The target is a bacterial GIY-YIG domain-containing protein.

Target sequence: MNEAILYILYSPLHKAIKIGISDISGRRFASHRTKGWILIKYWHFFERDKARQVESIVLNTLRQRHGHFLDKADMPQNGYTETFDASKITRRALIRMVNKAIKES

Starting nanobody, numbered sequentially along its chain: QVQLVETGGGLVQAGGSLRLSCAASGNTFGIFRMGWYRQAPGKQRELVAAILPDGSTYYADSVQGRFTISRDNAKNAVYLQMNSLTPEDTAVYFCNAAQIDENEGPRIYIYWGQGTQVTVSS

Every structure and binding effect described here is computed, and none has been measured.

## Variant 1

Is S56R+E102R+R107A likely to harm binding? No, it is predicted to help, and this variant becomes the parent.

In the binder's CDR3 loop, Arg107 sits against the target's Arg33, bringing positive charges together. Ala107 keeps the contact without the repulsion, and the binder's Asp101 and Glu104 now form salt bridges with that arginine. The new Arg102 reaches target Leu39, while Arg56 in CDR2 only grazes target His44 and Phe46. Charge relief plausibly helps, though no edit can be credited alone.

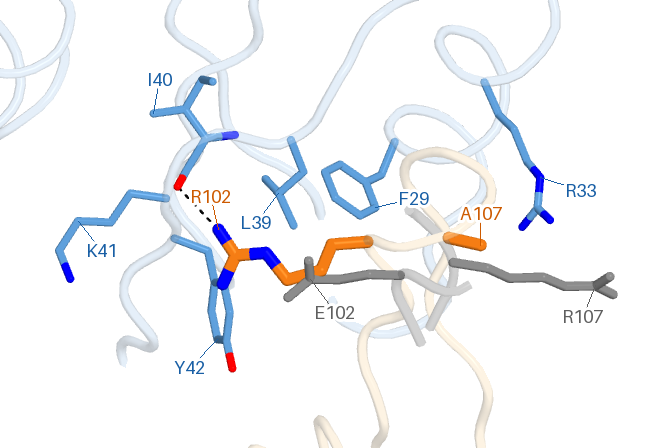
R107A and E102R near target Arg33 and Leu39, with old side chains in gray, new ones in orange and target residues in blue. Here and below, any dashes link polar atoms that lie close in one sampled model; some don't hold up in repeat predictions, and the text doesn't count them.

## Variant 2

Is the L52S+Y58F+I108L variant a stronger binder? No, it is predicted to be far weaker.

In the parent, Leu52 rests on target His44 and Phe46, Tyr58 on target Met1 and Phe46, and Ile108 among target Ile5, Ile24, Gly26 and Phe29. The variant cannot be placed reliably, so its contacts are unknown. Serine removes nonpolar surface, but the lost tyrosine hydroxyl or leucine's different branching could also matter.

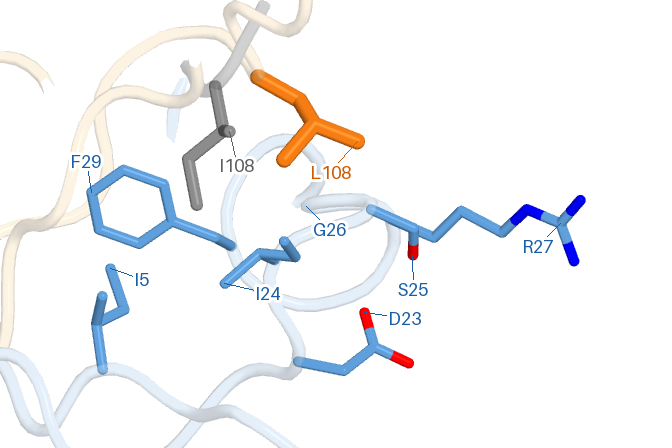
I108L laid onto the parent's pose, near target Ile5, Ile24 and Phe29.

## Variant 3

What happens to affinity when A50Q+R56K+E104R is introduced? Predicted affinity falls sharply.

No dependable bound arrangement emerges, leaving the parent's contacts as the only guide. Its Glu104 pairs with target Arg33, so reversing the charge could turn attraction into repulsion. Glutamine may also be too large or polar where the binder's Ala50 meets target Phe46.

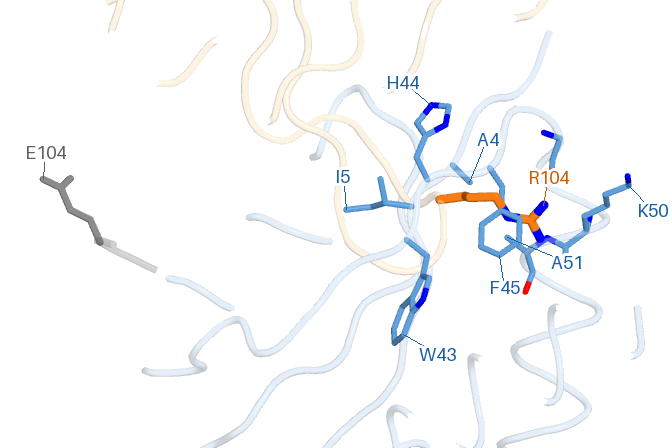
E104R laid onto the parent's pose, with target residues including Trp43, His44 and Glu47.

## Variant 4

Suppose A107I+I108V+I110V were present. Would this be a poorer binder? Yes, it is expected to be much poorer.

Val108 retains only target Ile24 from the patch that Ile108 covers. Ile107 loses alanine's contact with target Arg33, and position 110 stays marginal. The binder shifts, pulling its CDR1 residue Phe32 off target Ile5, Ile24 and Tyr42. Valine may be too short to fill the patch, although added bulk next door could also displace the loop.

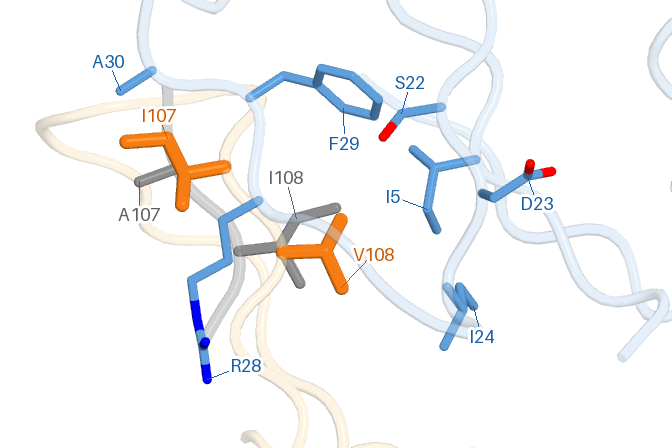
I108V and A107I with target Ile24, Phe29 and Ala30.

## Variant 5

If T57Y+P106Y+I108F went into the binder, would the complex be more or less stable? It is computed to be far less stable.

The parent's Pro106 nestles among target Leu9, Phe29, His32 and Arg33, whereas Tyr106 meets target Phe29 and Leu39. Phe108 holds only target Ile5, and Tyr57 finds no lasting partner. The binder moves, and its Phe32 leaves target Ile24 and Tyr42. Aromatic rings may be too bulky for these CDR3 sites, even though the surface is largely hydrophobic.

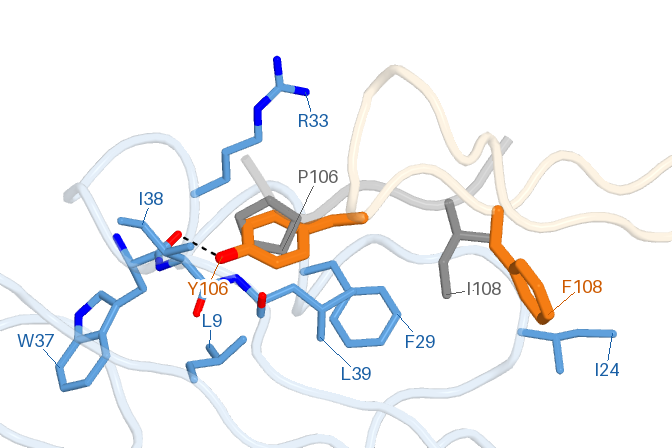
P106Y and I108F with target Ile24, Phe29 and Leu39.

## Variant 6

Would dropping E104D+G105P+P106V from the panel mean missing a better binder? No, predicted binding declines steeply.

Asp104 preserves the salt bridge to target Arg33, and both Pro105 and Val106 find partners, including target Phe29. Yet the binder repositions, and its Phe32 loses target Ile5, Ile24 and Tyr42. Replacing flexible glycine and moving the proline probably reshapes the loop, gaining local contacts at a cost elsewhere.

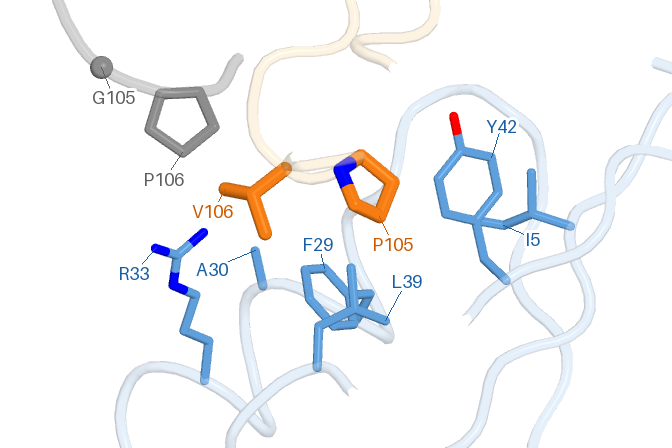
P106V and G105P near target Phe29, Arg33 and Tyr42, with the parent laid onto the new pose.

## Variant 7

Is R33W+A50Y+P106Y likely to harm binding? Yes, the predicted harm is large.

Tryptophan cannot reproduce the salt bridge between the binder's Arg33 and target Glu3. Tyrosines also replace the compact Ala50 and Pro106, which already lie against the target. Lost charge pairing and crowding are both plausible, but the variant's placement is too uncertain to tell.

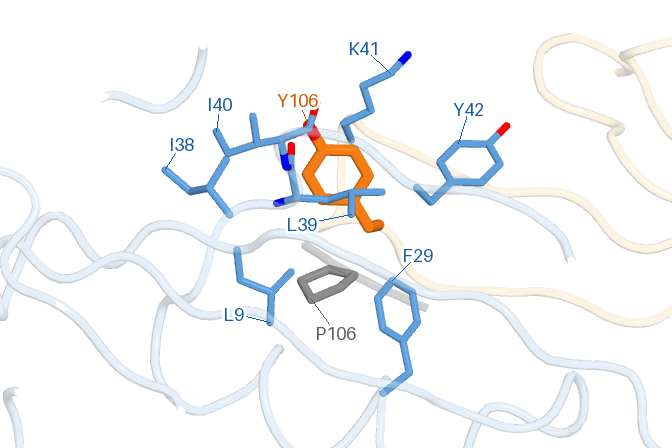
P106Y laid onto the parent's pose, near target Leu9, Phe29 and Leu39.

## Variant 8

Is the P106S+Y109N variant a stronger binder? No, it is modelled as much weaker.

Ser106 only brushes target Phe29 and Arg33, where proline fits closely, and Asn109 lacks tyrosine's hydrogen bond to target Arg33. Again the binder shifts and its Phe32 loses much of its packing. These polar replacements may leave CDR3 poorly anchored.

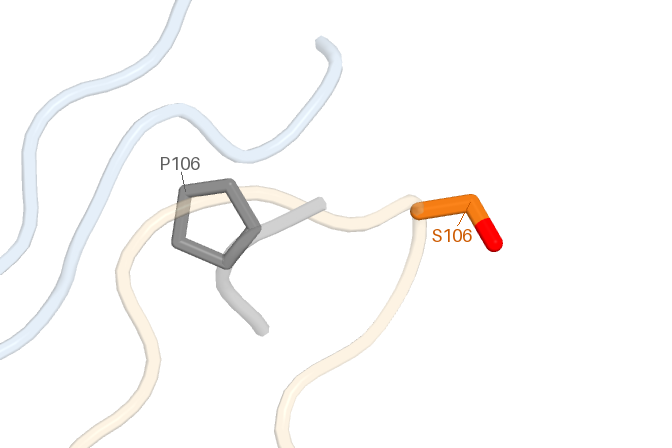
P106S, with the parent laid onto the new pose and no target residue close enough to draw.

## Variant 9

What happens to affinity when P53S+I110L is introduced? Predicted affinity rises, and this variant becomes the parent.

Ile110 only skims target Ile24, whereas Leu110 settles against both Ile24 and Ser25. Position 53 has no steady contact before or after. The binder's Arg33 gains target Ile24 and its Pro106 gains target Leu39, although the salt bridges from Asp101 and Glu104 disappear. Leucine's shape may suit this edge better, but an indirect effect of Ser53 remains possible.

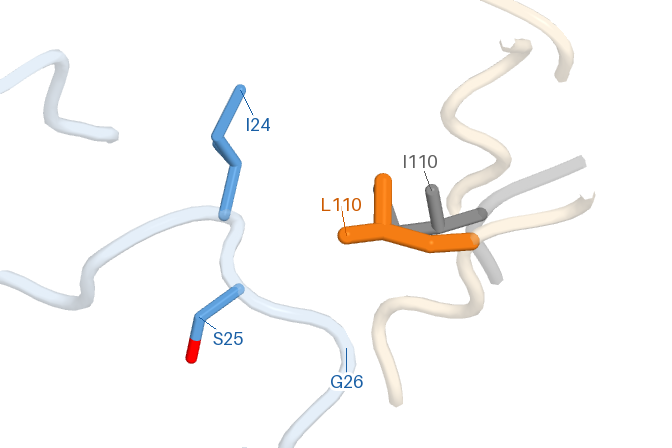
I110L beside target Ile24, Ser25 and Gly26.

## Variant 10

Suppose Q99R+D101S+N103G were present. Would this be a poorer binder? Yes, a far poorer one is predicted.

None of these CDR3 positions has a lasting target contact in the parent, and afterward Ser101 merely grazes target Leu39. Even so, the binder moves and its Phe32 loses target Tyr42 and His44. Contacts at the edited sites do not explain this, though altered loop shape might.

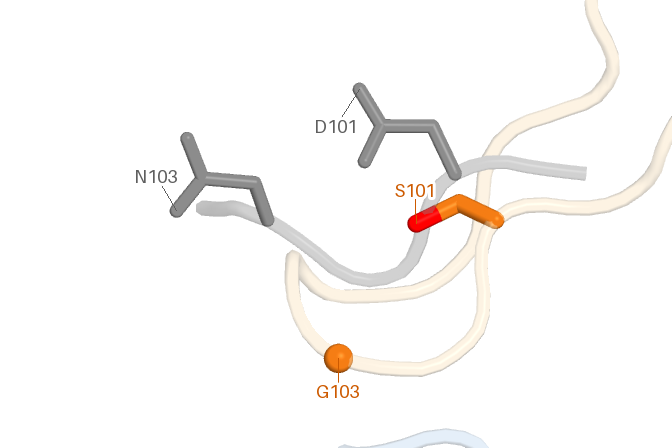
D101S and N103G, with no target residue near enough to show.

## Variant 11

If R102Y+E104P+A107R went into the binder, would the complex be more or less stable? It is expected to be less stable.

Tyr102 lies against target Leu39 and Tyr42 but gives up arginine's hydrogen bond to the Leu39 backbone. Pro104 meets target Arg33, Arg107 brings positive charge back beside that same residue, and the binder's Leu110 loses target Ser25. The missing bond and renewed repulsion may outweigh the added packing.

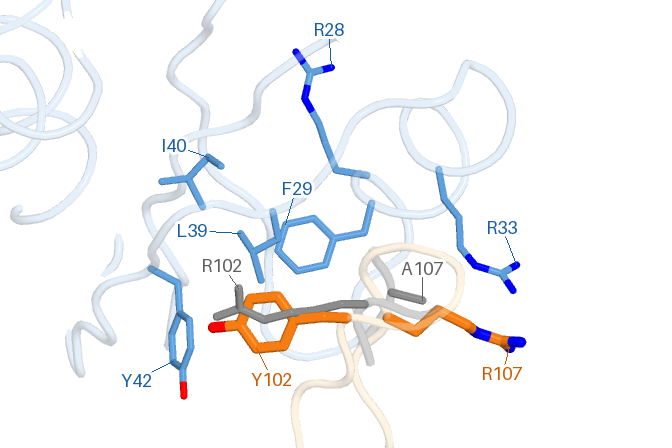
R102Y and A107R with target Arg33, Leu39 and Tyr42.

## Variant 12

Would leaving out F29S+D101S+N103G mean missing a better binder? Yes, it is predicted to bind better, and it is kept as the parent.

None of the edited residues steadily touches the target, before or after. Nearby, however, Pro106 gains target Ile38, Ala107 gains target Ser31, and Ile108 forms a backbone-to-backbone hydrogen bond with target Phe29. This suggests that CDR3 settles differently. Variant 10 shares D101S+N103G, so the contrast points to harm from Q99R, help from F29S, or both.

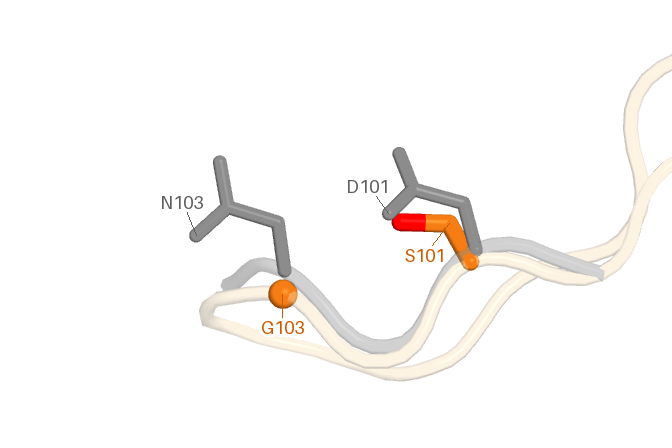
D101S and N103G, with no target residue within drawing distance.

## Variant 13

Is R56P+R102Y likely to harm binding? Yes, it is predicted to be very harmful.

Both parent arginines donate hydrogen bonds to the target's backbone, Arg56 at His44 and Arg102 at Leu39. Their replacements lose these bonds and make only glancing contact, while the binder's Pro106 loses target Thr34. Arginine's long reach probably suits these strands, though the two losses cannot be weighed separately.

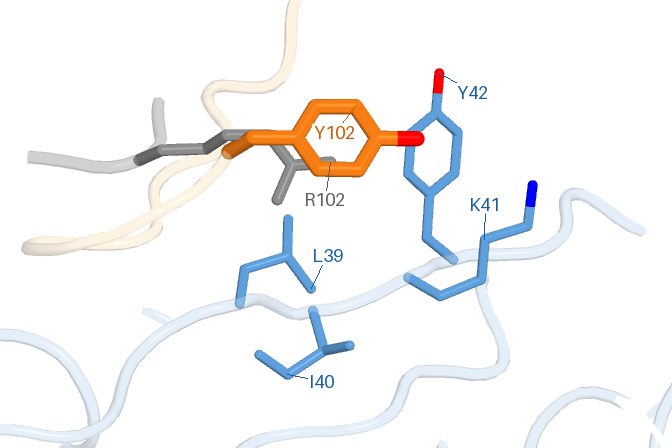
R102Y beside target Leu39, Ile40, Lys41 and Tyr42.

## Variant 14

Is the L52E+E104Y variant a stronger binder? No, its computed binding is weaker.

Glu52 keeps leucine's contacts with target His44 and Phe46 and adds a hydrogen bond to His44. Tyr104 lies more closely against target Gly36 than glutamate does. Elsewhere the changes are mixed, with losses including the binder's Tyr58 leaving target Met1. Partly burying a charge beside a phenyl ring may cost more than the new bond returns.

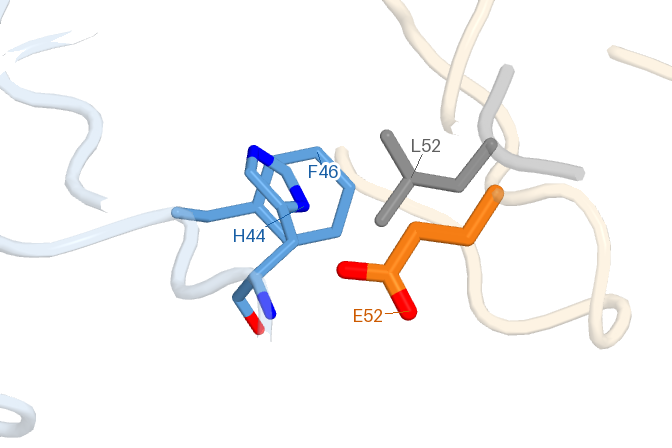
L52E against target His44 and Phe46.

## Variant 15

What happens to affinity when L52W+R102I is introduced? Modelled affinity falls a long way.

Trp52 adds contact with target Met1 and a hydrogen bond to target His44. Ile102 touches target Leu39 and Tyr42, but its side chain cannot donate arginine's hydrogen bond, and the backbone of binder residues 103 and 104 bonds to Leu39 instead. Meanwhile, the binder's Phe32 loses target His44, and its Arg33 loses packing against target Glu3 and Ile24. The large indole may crowd these CDR1 neighbours.

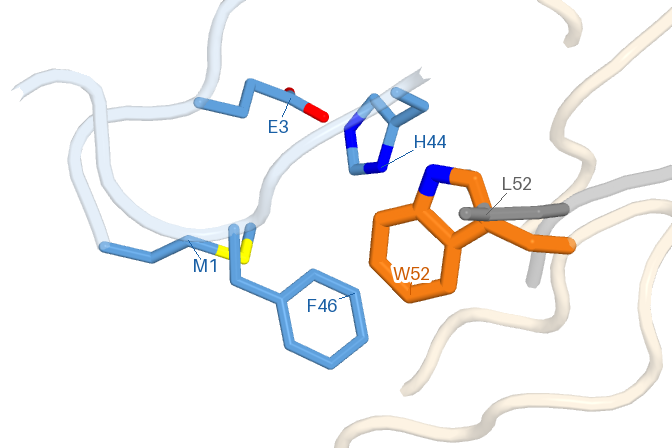
L52W with target Met1, Glu3, His44 and Phe46.

## Variant 16

Suppose S29F+E104P+A107R were present. Would this be a poorer binder? Yes, it is predicted to be much poorer.

Ala107 fits against target Ala30 and Ser31, whereas Arg107 only skims target Phe29. Pro104 meets target Gly36, but the binder's Arg102 loses its hold on target Leu39. The restored phenylalanine at binder position 29 has no steady partner. Variant 11 also carries E104P+A107R, which suggests that this pair suits the loop poorly.

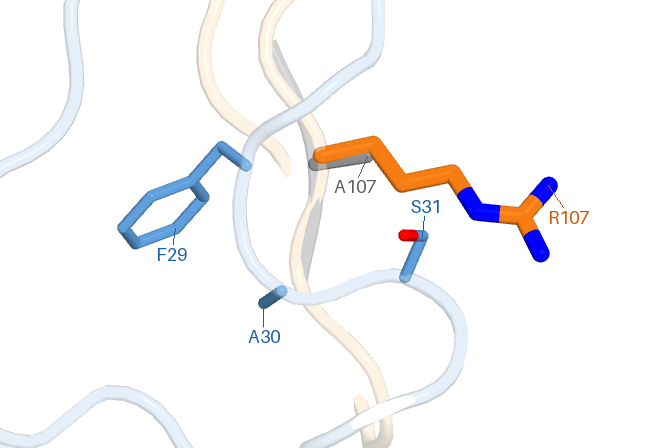
A107R near target Phe29, Ala30 and Ser31.

## Variant 17

If Y58N+G105A went into the binder, would the complex be more or less stable? It is predicted to be less stable.

Asn58 keeps target Phe46 but no longer reaches Met1. Ala105, like glycine, lightly touches target Ser31, Thr34 and Lys35, yet neighbouring Pro106 loses its backbone hydrogen bond to target Thr34 and its packing against Thr34 and Ile38. Either the missing aromatic ring or a less flexible turn could be responsible.

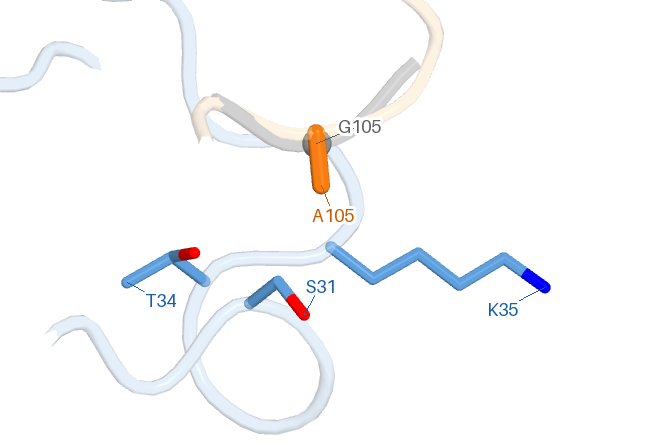
G105A near target Ser31, Thr34 and Lys35.

## What the predictions favor

The best design is variant 12, predicted to bind far better than the start and modelled with a confident interface. It carries F29S+P53S+S56R+D101S+E102R+N103G+R107A+I110L.

Final sequence: QVQLVETGGGLVQAGGSLRLSCAASGNTSGIFRMGWYRQAPGKQRELVAAILSDGRTYYADSVQGRFTISRDNAKNAVYLQMNSLTPEDTAVYFCNAAQISRGEGPAIYLYWGQGTQVTVSS

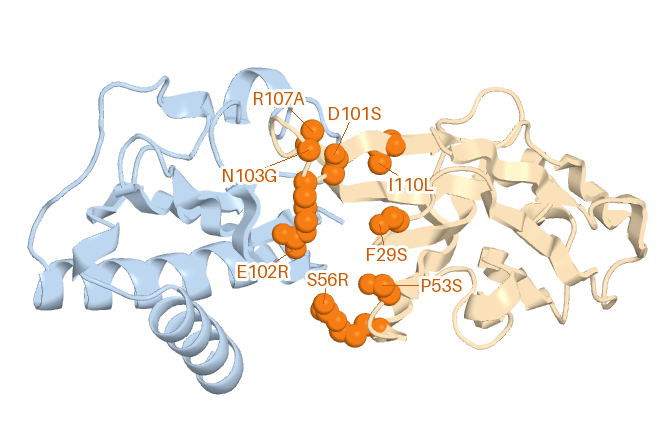
The final complex, with the target in pale blue, the binder in pale orange and side chains that differ from the start as orange spheres.

The predictions favor closely fitted nonpolar side chains at the center of the interface. The binder's Phe32 covers target Ile24, Tyr42 and His44, and Ile100 meets target Phe29, Leu39 and Tyr42. Leu52 and Tyr58 share target Phe46, with Tyr58 and framework Leu47 also touching target Met1. Around target Phe29, the preferred residues are a compact Pro106, a small Ala107 and a branched Ile108, with Leu110 beside target Ser25.

Long hydrogen-bond donors complete the fit. The binder's Arg33 pairs with target Glu3, while Arg56 and Arg102 reach the target backbone at His44 and Leu39.

Because the edits come in groups, preferences at single positions remain inferences. The predictions argue against bulk or positive charge at binder position 107, replacing Pro106 or Ile108, putting a small polar, charged or very large residue at 52, and giving up the arginines' bonds. Above all, they favor keeping Phe32 seated, since every variant seen to lose part of its packing is predicted to bind far worse, whatever contacts it gains elsewhere.